Side-chain replacements in a minibinder against a rhodanese-like protein

The starting design is a helical minibinder of 72 residues, modelled with its second and third helices against a rhodanese-like domain-containing protein from Acidipropionibacterium acidipropionici. All structures and binding outcomes here are computed predictions, not experimental findings.

Target sequence: METPVVEVSIDDLASERSGEGAPVVLDVREDWERGIVSIPDDRWVPLGRIREGGWSAVADAVADPAGNAPAEVVVYCKAGVRSAEAVRLLSAGAPAGTRLRSLAGGVLAVPGAPRY

Starting design: ESLRELEARYVNKVREAGRAYLAAGPTDESWENFRNSLESTVYAAPEEVKVAVWFYATDLLDELDAIYMAAQ

In silico complex, binder last:
Amino acid sequence: METPVVEVSIDDLASERSGEGAPVVLDVREDWERGIVSIPDDRWVPLGRIREGGWSAVADAVADPAGNAPAEVVVYCKAGVRSAEAVRLLSAGAPAGTRLRSLAGGVLAVPGAPRY
Amino acid sequence: ESLRELEARYVNKVREAGRAYLAAGPTDESWENFRNSLESTVYAAPEEVKVAVWFYATDLLDELDAIYMAAQ
């Protein structure tokens, strides 16, 4: 049984970030990928650490100022493939109140992202 | 040297890193070496070709990640 990974569009993410319950945005790319384009005010934990430690690898990075797990996390990578994997890996250990989604199209969906 | 030649030099470094990974096989060590090679190549790339090199490096990373994952 494999539940499909829930995705969010860049437009919906932008709307959610401006409202109540703004999701925490988590970049799972390698550090050198971040220099060209990244989502402002994100958190960063490379996918390799998530493969090793699951939720425990991200718990501190995504926690609110009080140290509690967030209600919403949106995970992204370059094009959406690695972040879908990250969501699957995180789902096993995530607190029951935390919803995990992958950014459809990854950071390349962000307006103004570079084109090849 | 033209921009195309400069870009090719760094893209060739990316491709060489990919070939080394494929030759070594998809182990944690070879994957780490590959990731480190991409990092150093992209960081070293001159500004005028860095976006192009970044695209080649990130495309190859995605492609070879699939091979690494299949081996796990």

Both helices gather around target Trp32. On helix 3, binder Trp54 and Phe55 cover a largely nonpolar patch that includes target Ile36, Leu108 and Tyr116, while acidic side chains farther along pair with target Lys78, Arg82 and Arg51. Every replacement below is in the binder, and each mutant is made from, and compared with, the best design so far.

Arg35 on helix 2 forms a salt bridge with target Glu30, and Asp65 on helix 3 forms one with target Arg51, near Glu85. What do Arg35Ala and Asp65His do together?

Result: Predicted binding is far weaker, and the model cannot place the binder reliably. Losing both charge pairs is a plausible cause, though their shares cannot be separated.

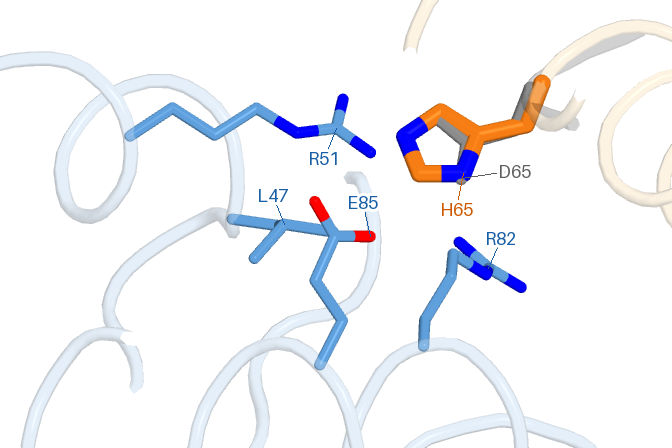
Asp65His laid onto the earlier pose near target Arg51 and Glu85, with the old side chain gray, the new one orange and target residues blue. Only one of the repeated predictions is pictured each time, with dashes for its possible hydrogen bonds; a bond that most other predictions lack is treated as absent in the text.

On helix 2, Arg35 pairs with target Glu30, while Glu39 and Tyr43 touch target Trp32. How does a mutant with Arg35Pro, Glu39Tyr and Tyr43Arg fare?

Result: It comes out far behind in the prediction, with no dependable pose. Proline may disrupt the helix, but any of the replacements could contribute.

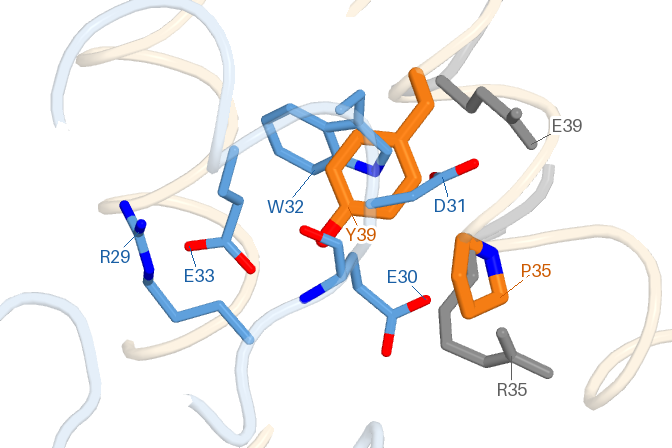
Glu39Tyr and Arg35Pro laid onto the earlier pose, near target Glu30, Asp31 and Trp32.

Tyr43 rests against target Trp32. What happens with Tyr43Ile alone?

Result: The mutant is predicted to bind worse. Ile43 still touches Trp32, but contacts shift elsewhere, with binder Val51 moving from target Ile36 to Pro114. Isoleucine branches close to the backbone, which may suit this helical position poorly.

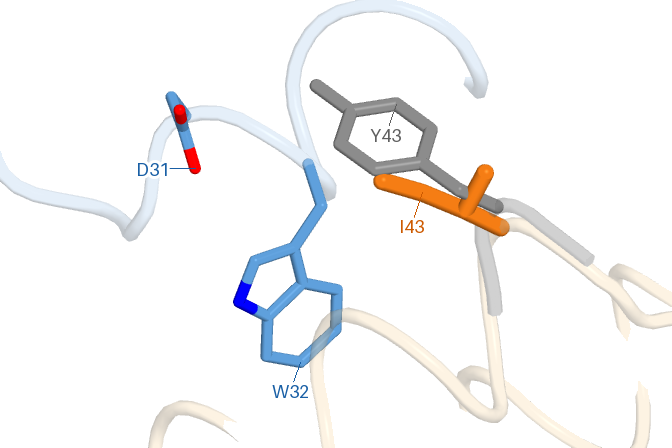
Tyr43Ile beside target Asp31 and Trp32.

On helix 3, Phe55 sits among target Lys78, Leu108, Pro114, Arg115 and Tyr116, and Ala57 meets target Trp32. What follows from Phe55Arg with Ala57Leu?

Result: By the model, this mutant is far less likely to bind, and its placement is uncertain. Arginine may be too polar for the phenylalanine's site, leucine may crowd Trp32, or both.

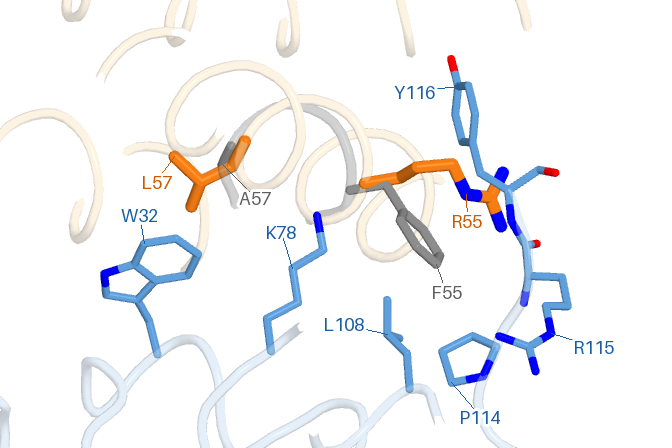
Phe55Arg and Ala57Leu laid onto the earlier pose, with target Trp32, Leu108 and Tyr116.

Tyr43Ala removes the ring that lies against target Trp32. How does the prediction respond?

Result: It is essentially unchanged, and Tyr43 stays. Ala43 makes no lasting target contact, so the ring appears dispensable. This suggests that isoleucine's penalty comes from its own shape.

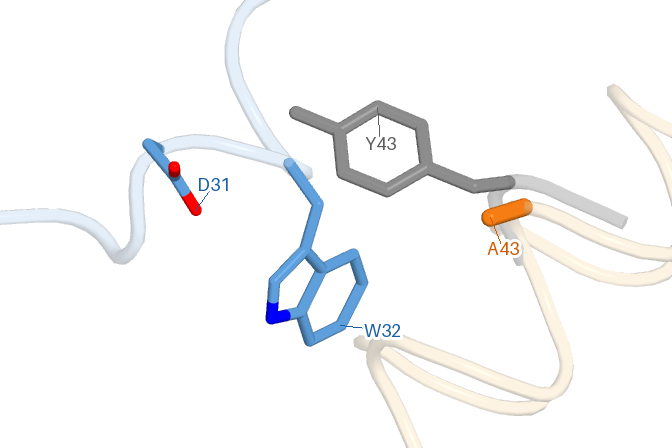
Tyr43Ala beside target Asp31 and Trp32.

Glu39 touches target Trp32 and lies near target Asp31. What is the effect of Glu39Lys?

Result: Predicted binding is stronger, and Lys39 is carried forward. It keeps the Trp32 contact and forms a salt bridge with Asp31. Turning repulsion between acids into attraction probably explains the gain.

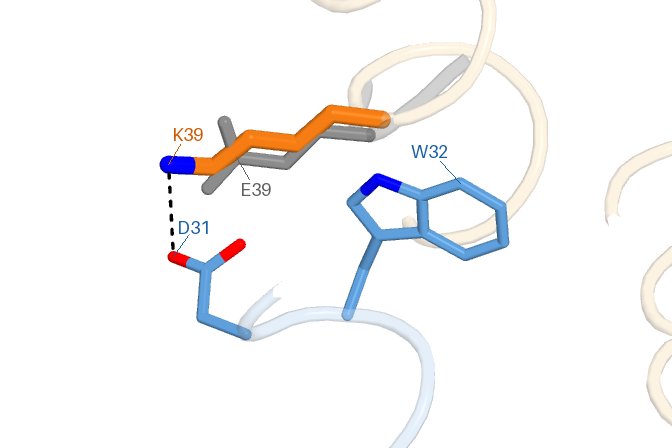
Glu39Lys beside target Asp31 and Trp32.

Lys39 now pairs with target Asp31, and Tyr43 touches target Trp32. Thr58 on helix 3 meets target Trp32 and Glu33 and hydrogen-bonds to Lys78. How do Lys39Ser, Tyr43Val and Thr58Glu fare together?

Result: The mutant is predicted to bind far worse, without a reliable pose. Serine gives up the salt bridge, valine branches as isoleucine does, and glutamate may repel Glu33; any of these could matter.

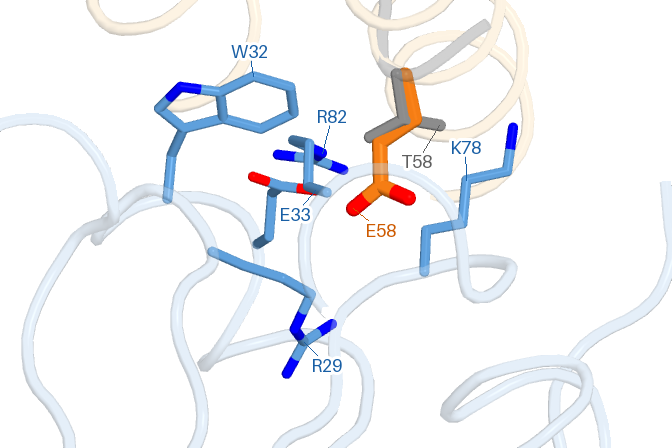
Thr58Glu among target Trp32, Glu33, Lys78 and Arg82.

The methyl group of Ala57 lies against target Trp32. What does Ala57Asp do?

Result: Binding becomes far less likely, by the model, which finds no convincing placement. Pressing a larger, charged group against the tryptophan ring probably strips it of water with little in return.

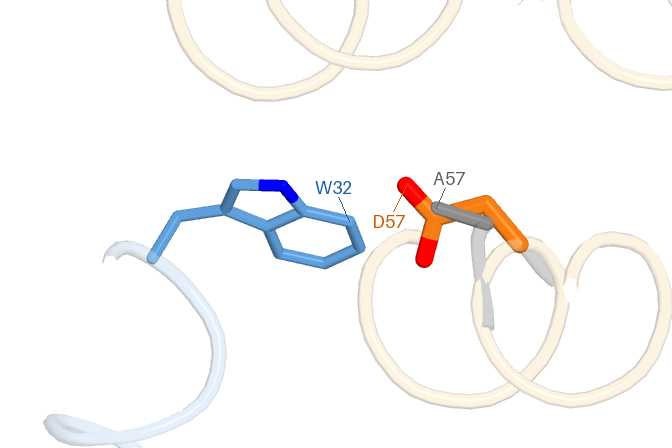
Ala57Asp beside target Trp32.

Val42 on helix 2 touches target Trp32. On helix 3, Tyr56 has no lasting target contact and Asp62 pairs with target Arg82. What comes of Val42Phe, Tyr56His and Asp62Glu?

Result: This mutant comes out ahead in the prediction, and all three replacements are kept. Phe42 reaches target Ile36 as well as Trp32, and Glu62 keeps the salt bridge while touching target Val81. Binder His56 and Glu7 both gain hydrogen bonds to target Tyr116. These additions seem to outweigh contacts lost elsewhere, but no single replacement can take the credit.

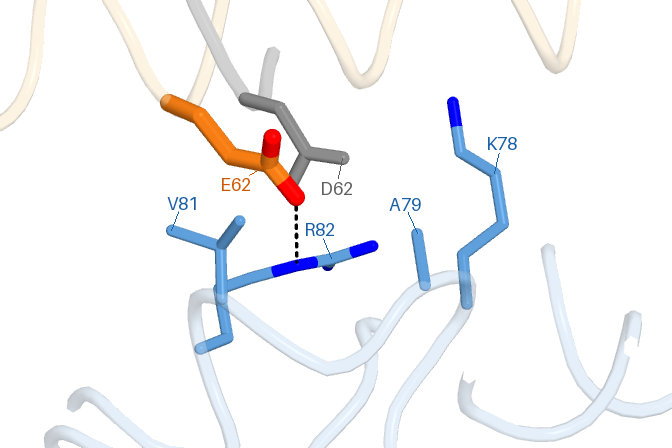
Asp62Glu near target Lys78, Val81 and Arg82.

With Ala57 against target Trp32 and Asp65 paired with target Arg51, what happens on making Ala57Trp and Asp65Gln?

Result: Predicted binding is far weaker, and no pose is trustworthy. Tryptophan may not fit in alanine's space, and neutral glutamine cannot keep the salt bridge. Either could be responsible.

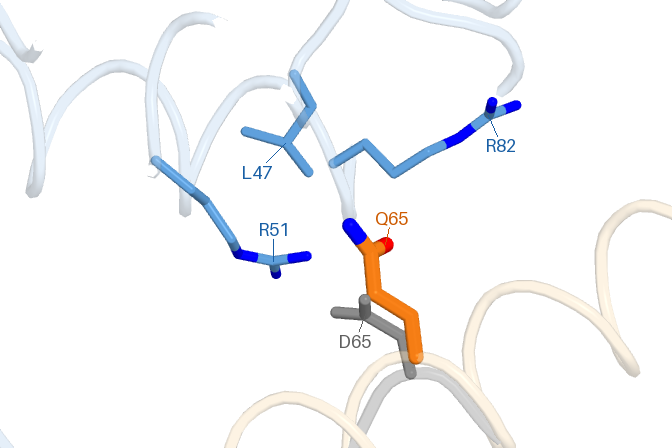
Asp65Gln laid onto the earlier pose, near target Leu47, Arg51 and Arg82.

Lys39 pairs with target Asp31 and touches Trp32, while Phe42 spans target Trp32 and Ile36. How does Lys39Ile with Phe42Met compare?

Result: It falls far behind in the prediction. Both new side chains touch Trp32, but the Asp31 salt bridge and this contact with Ile36 are gone. This mutant alone cannot show which matters more.

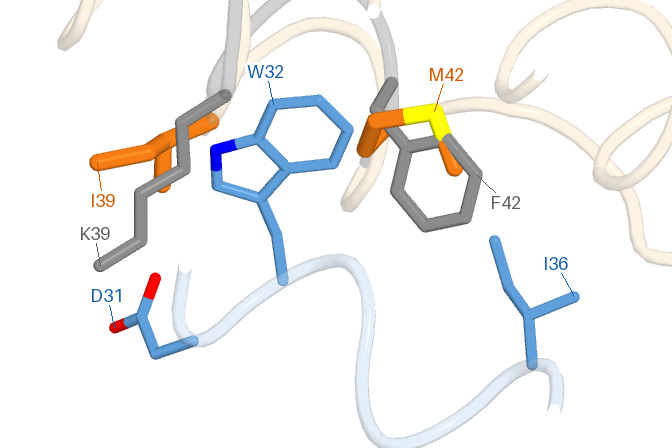
Phe42Met and Lys39Ile with target Asp31, Trp32 and Ile36.

Glu47 lies in the loop between helices 2 and 3, with no persistent target contact. What does Glu47Arg do?

Result: Predicted binding stays about level, and the replacement is not kept. Arg47 also has no target partner, which probably explains why reversing the charge matters so little.

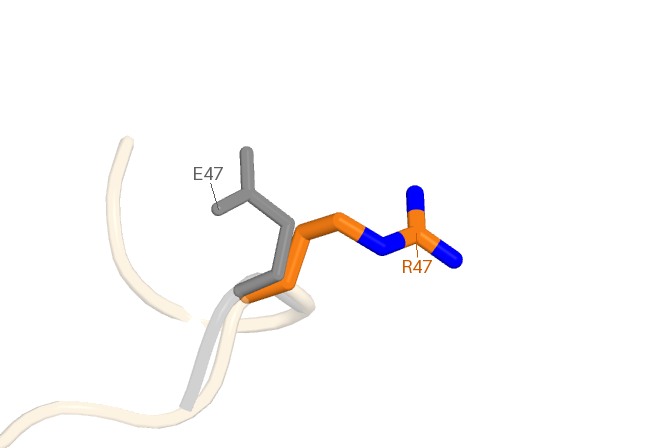
Glu47Arg, with no target residue close enough to be drawn.

Phe42 lies against target Trp32 and Ile36. What happens with Phe42Met by itself?

Result: The mutant is predicted to bind about as well, and Phe42 stays. Met42 touches only Trp32, so reaching Ile36 appears optional. That points to Lys39Ile as the likely source of the large loss when the two are combined.

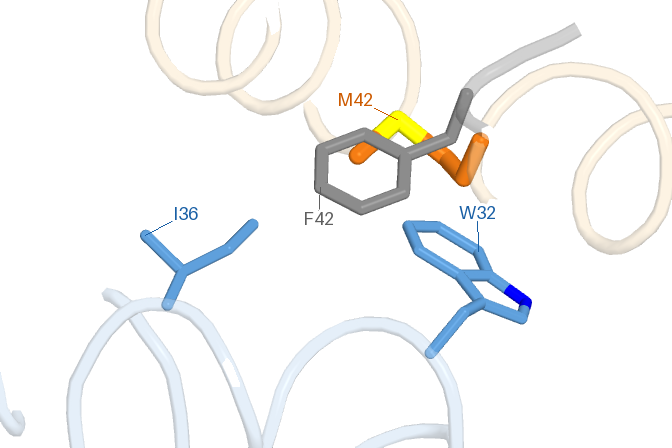
Phe42Met beside target Trp32 and Ile36.

Early in helix 3, Ala52 touches target Tyr116, while Ala66 farther along has no regular target partner. What do Ala52Pro and Ala66Lys do?

Result: The mutant is predicted to bind better and becomes the best design so far. Pro52 still touches Tyr116, and Lys66 stays free of the target. Nearby contacts shift, with binder Leu38 returning to target Trp32 and binder Val51 to target Ile36. Proline is often tolerated near the start of a helix, but the contacts do not clearly explain the gain or assign it to either replacement.

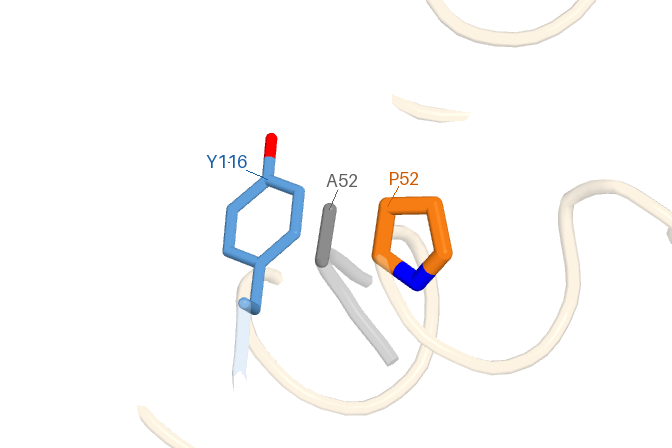
Ala52Pro beside target Tyr116.

On helix 3, Phe55 fills the site around target Leu108 and Tyr116, Leu61 grazes target Glu30, Trp32, Glu33 and Arg82, and Met69 rests on target Arg51. How do Phe55Lys, Leu61Gln and Met69Asp fare?

Result: The model makes this mutant far less likely to bind. Lys55 touches Tyr116 and makes a backbone hydrogen bond with target Lys78, but leaves Leu108, Pro114 and Arg115. Gln61 hydrogen-bonds to Glu33, and Asp69 pairs with Arg51 close to the like charge of target Glu85. The new polar contacts may be too little to repay the lost packing.

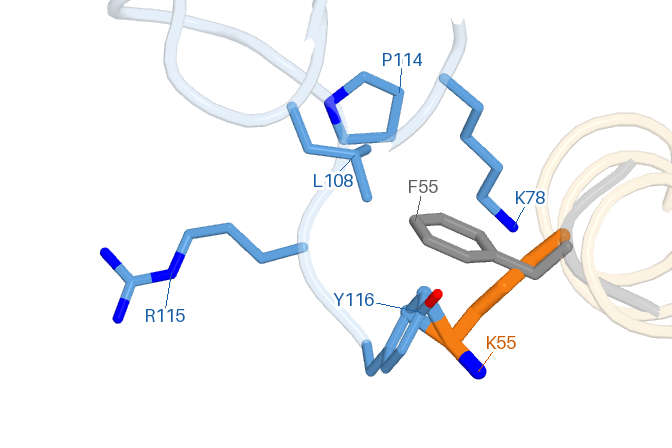
Phe55Lys among target Lys78, Leu108, Pro114, Arg115 and Tyr116.

Lys39 pairs with target Asp31 and, like Ala57, touches target Trp32. What follows from Lys39Met with Ala57Val?

Result: Predicted binding is far weaker, although both new residues still meet Trp32. Methionine has roughly lysine's reach without its charge, so the missing salt bridge is a likely factor. Valine's added bulk may also count.

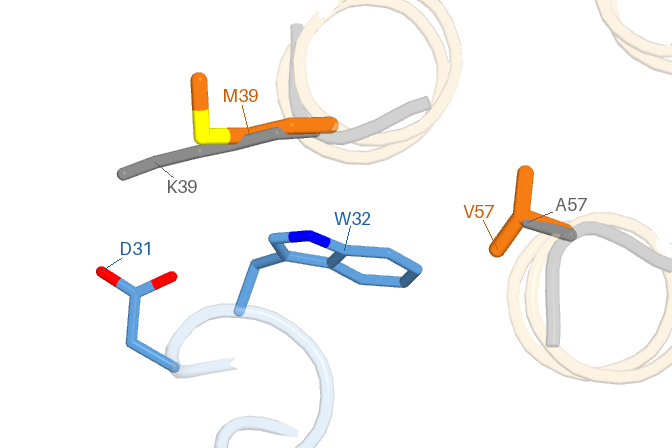
Lys39Met and Ala57Val beside target Asp31 and Trp32.

Thr58 lies against target Trp32 and Glu33 and hydrogen-bonds to target Lys78. What is the effect of Thr58Asp?

Result: The mutant is predicted to bind far worse. Asp58 forms salt bridges with target Lys78 and Arg82, yet loses the Trp32 contact and sits close to negatively charged Glu33. Repulsion and the cost of burying a charge probably outweigh the new pairs, which also fits the earlier mutant containing Thr58Glu.

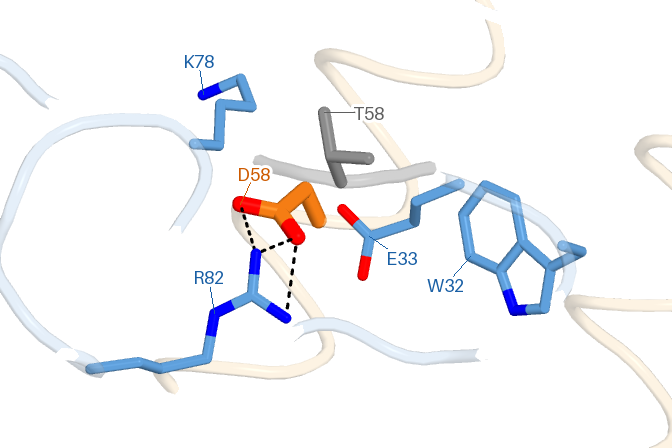
Thr58Asp among target Trp32, Glu33, Lys78 and Arg82.

Phe55 contacts target Lys78, Leu108, Pro114, Arg115 and Tyr116. How does Phe55Ala fare?

Result: It comes out behind in the prediction. Ala55 reaches only Tyr116, and binder His56 loses its hydrogen bond to that residue. The ring's broad packing appears useful, consistent with the mutants carrying arginine or lysine here.

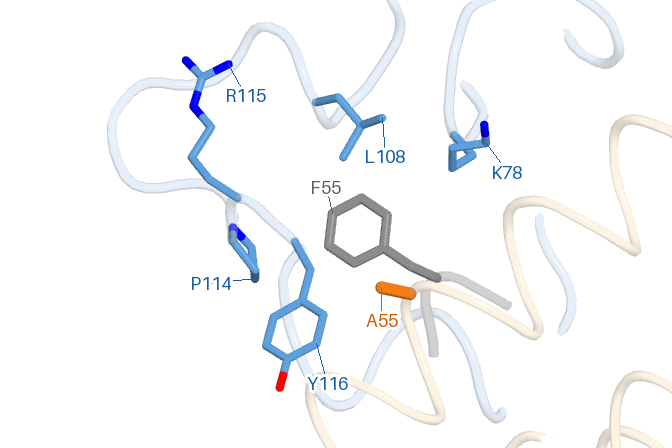
Phe55Ala among target Lys78, Leu108, Pro114, Arg115 and Tyr116.

The best design overall carries Glu39Lys, Val42Phe, Ala52Pro, Tyr56His, Asp62Glu and Ala66Lys. It is predicted to bind far better than the starting design, and its interface is modelled with confidence.

Final design: ESLRELEARYVNKVREAGRAYLAAGPTDESWENFRNSLKSTFYAAPEEVKVPVWFHATDLLEELDKIYMAAQ

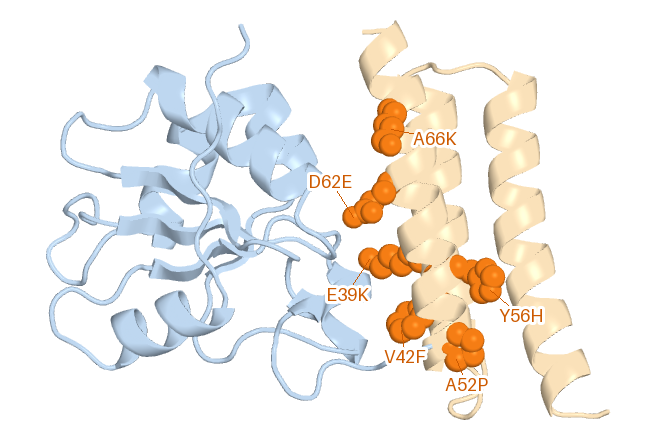
The final complex, with the target pale blue, the binder pale orange and side chains that differ from the start as orange spheres.

The predictions favor a binder that encloses target Trp32 and covers the neighboring nonpolar patch with Trp54 and Phe55. Trp54 is never replaced, so its role is inferred from contacts alone. Position 55 does best with its aromatic ring, 57 with small alanine and 58 with neutral, hydrogen-bonding threonine. Position 42 accepts phenylalanine or methionine, and 43 tyrosine or alanine.

Around this core, the predictions favor complementary charges, most clearly binder Lys39 opposite target Asp31. Binder Arg35, Asp59, Glu62 and Asp65 pair with target Glu30, Lys78, Arg82 and Arg51, respectively, and binder Pro52 and His56 meet target Tyr116, though none is tested alone. The predictions argue against an acid at 39, 57 or 58, isoleucine at 43 and removing the ring at 55. Less directly, the combined replacements warn against an uncharged residue at 39 and added bulk at 57.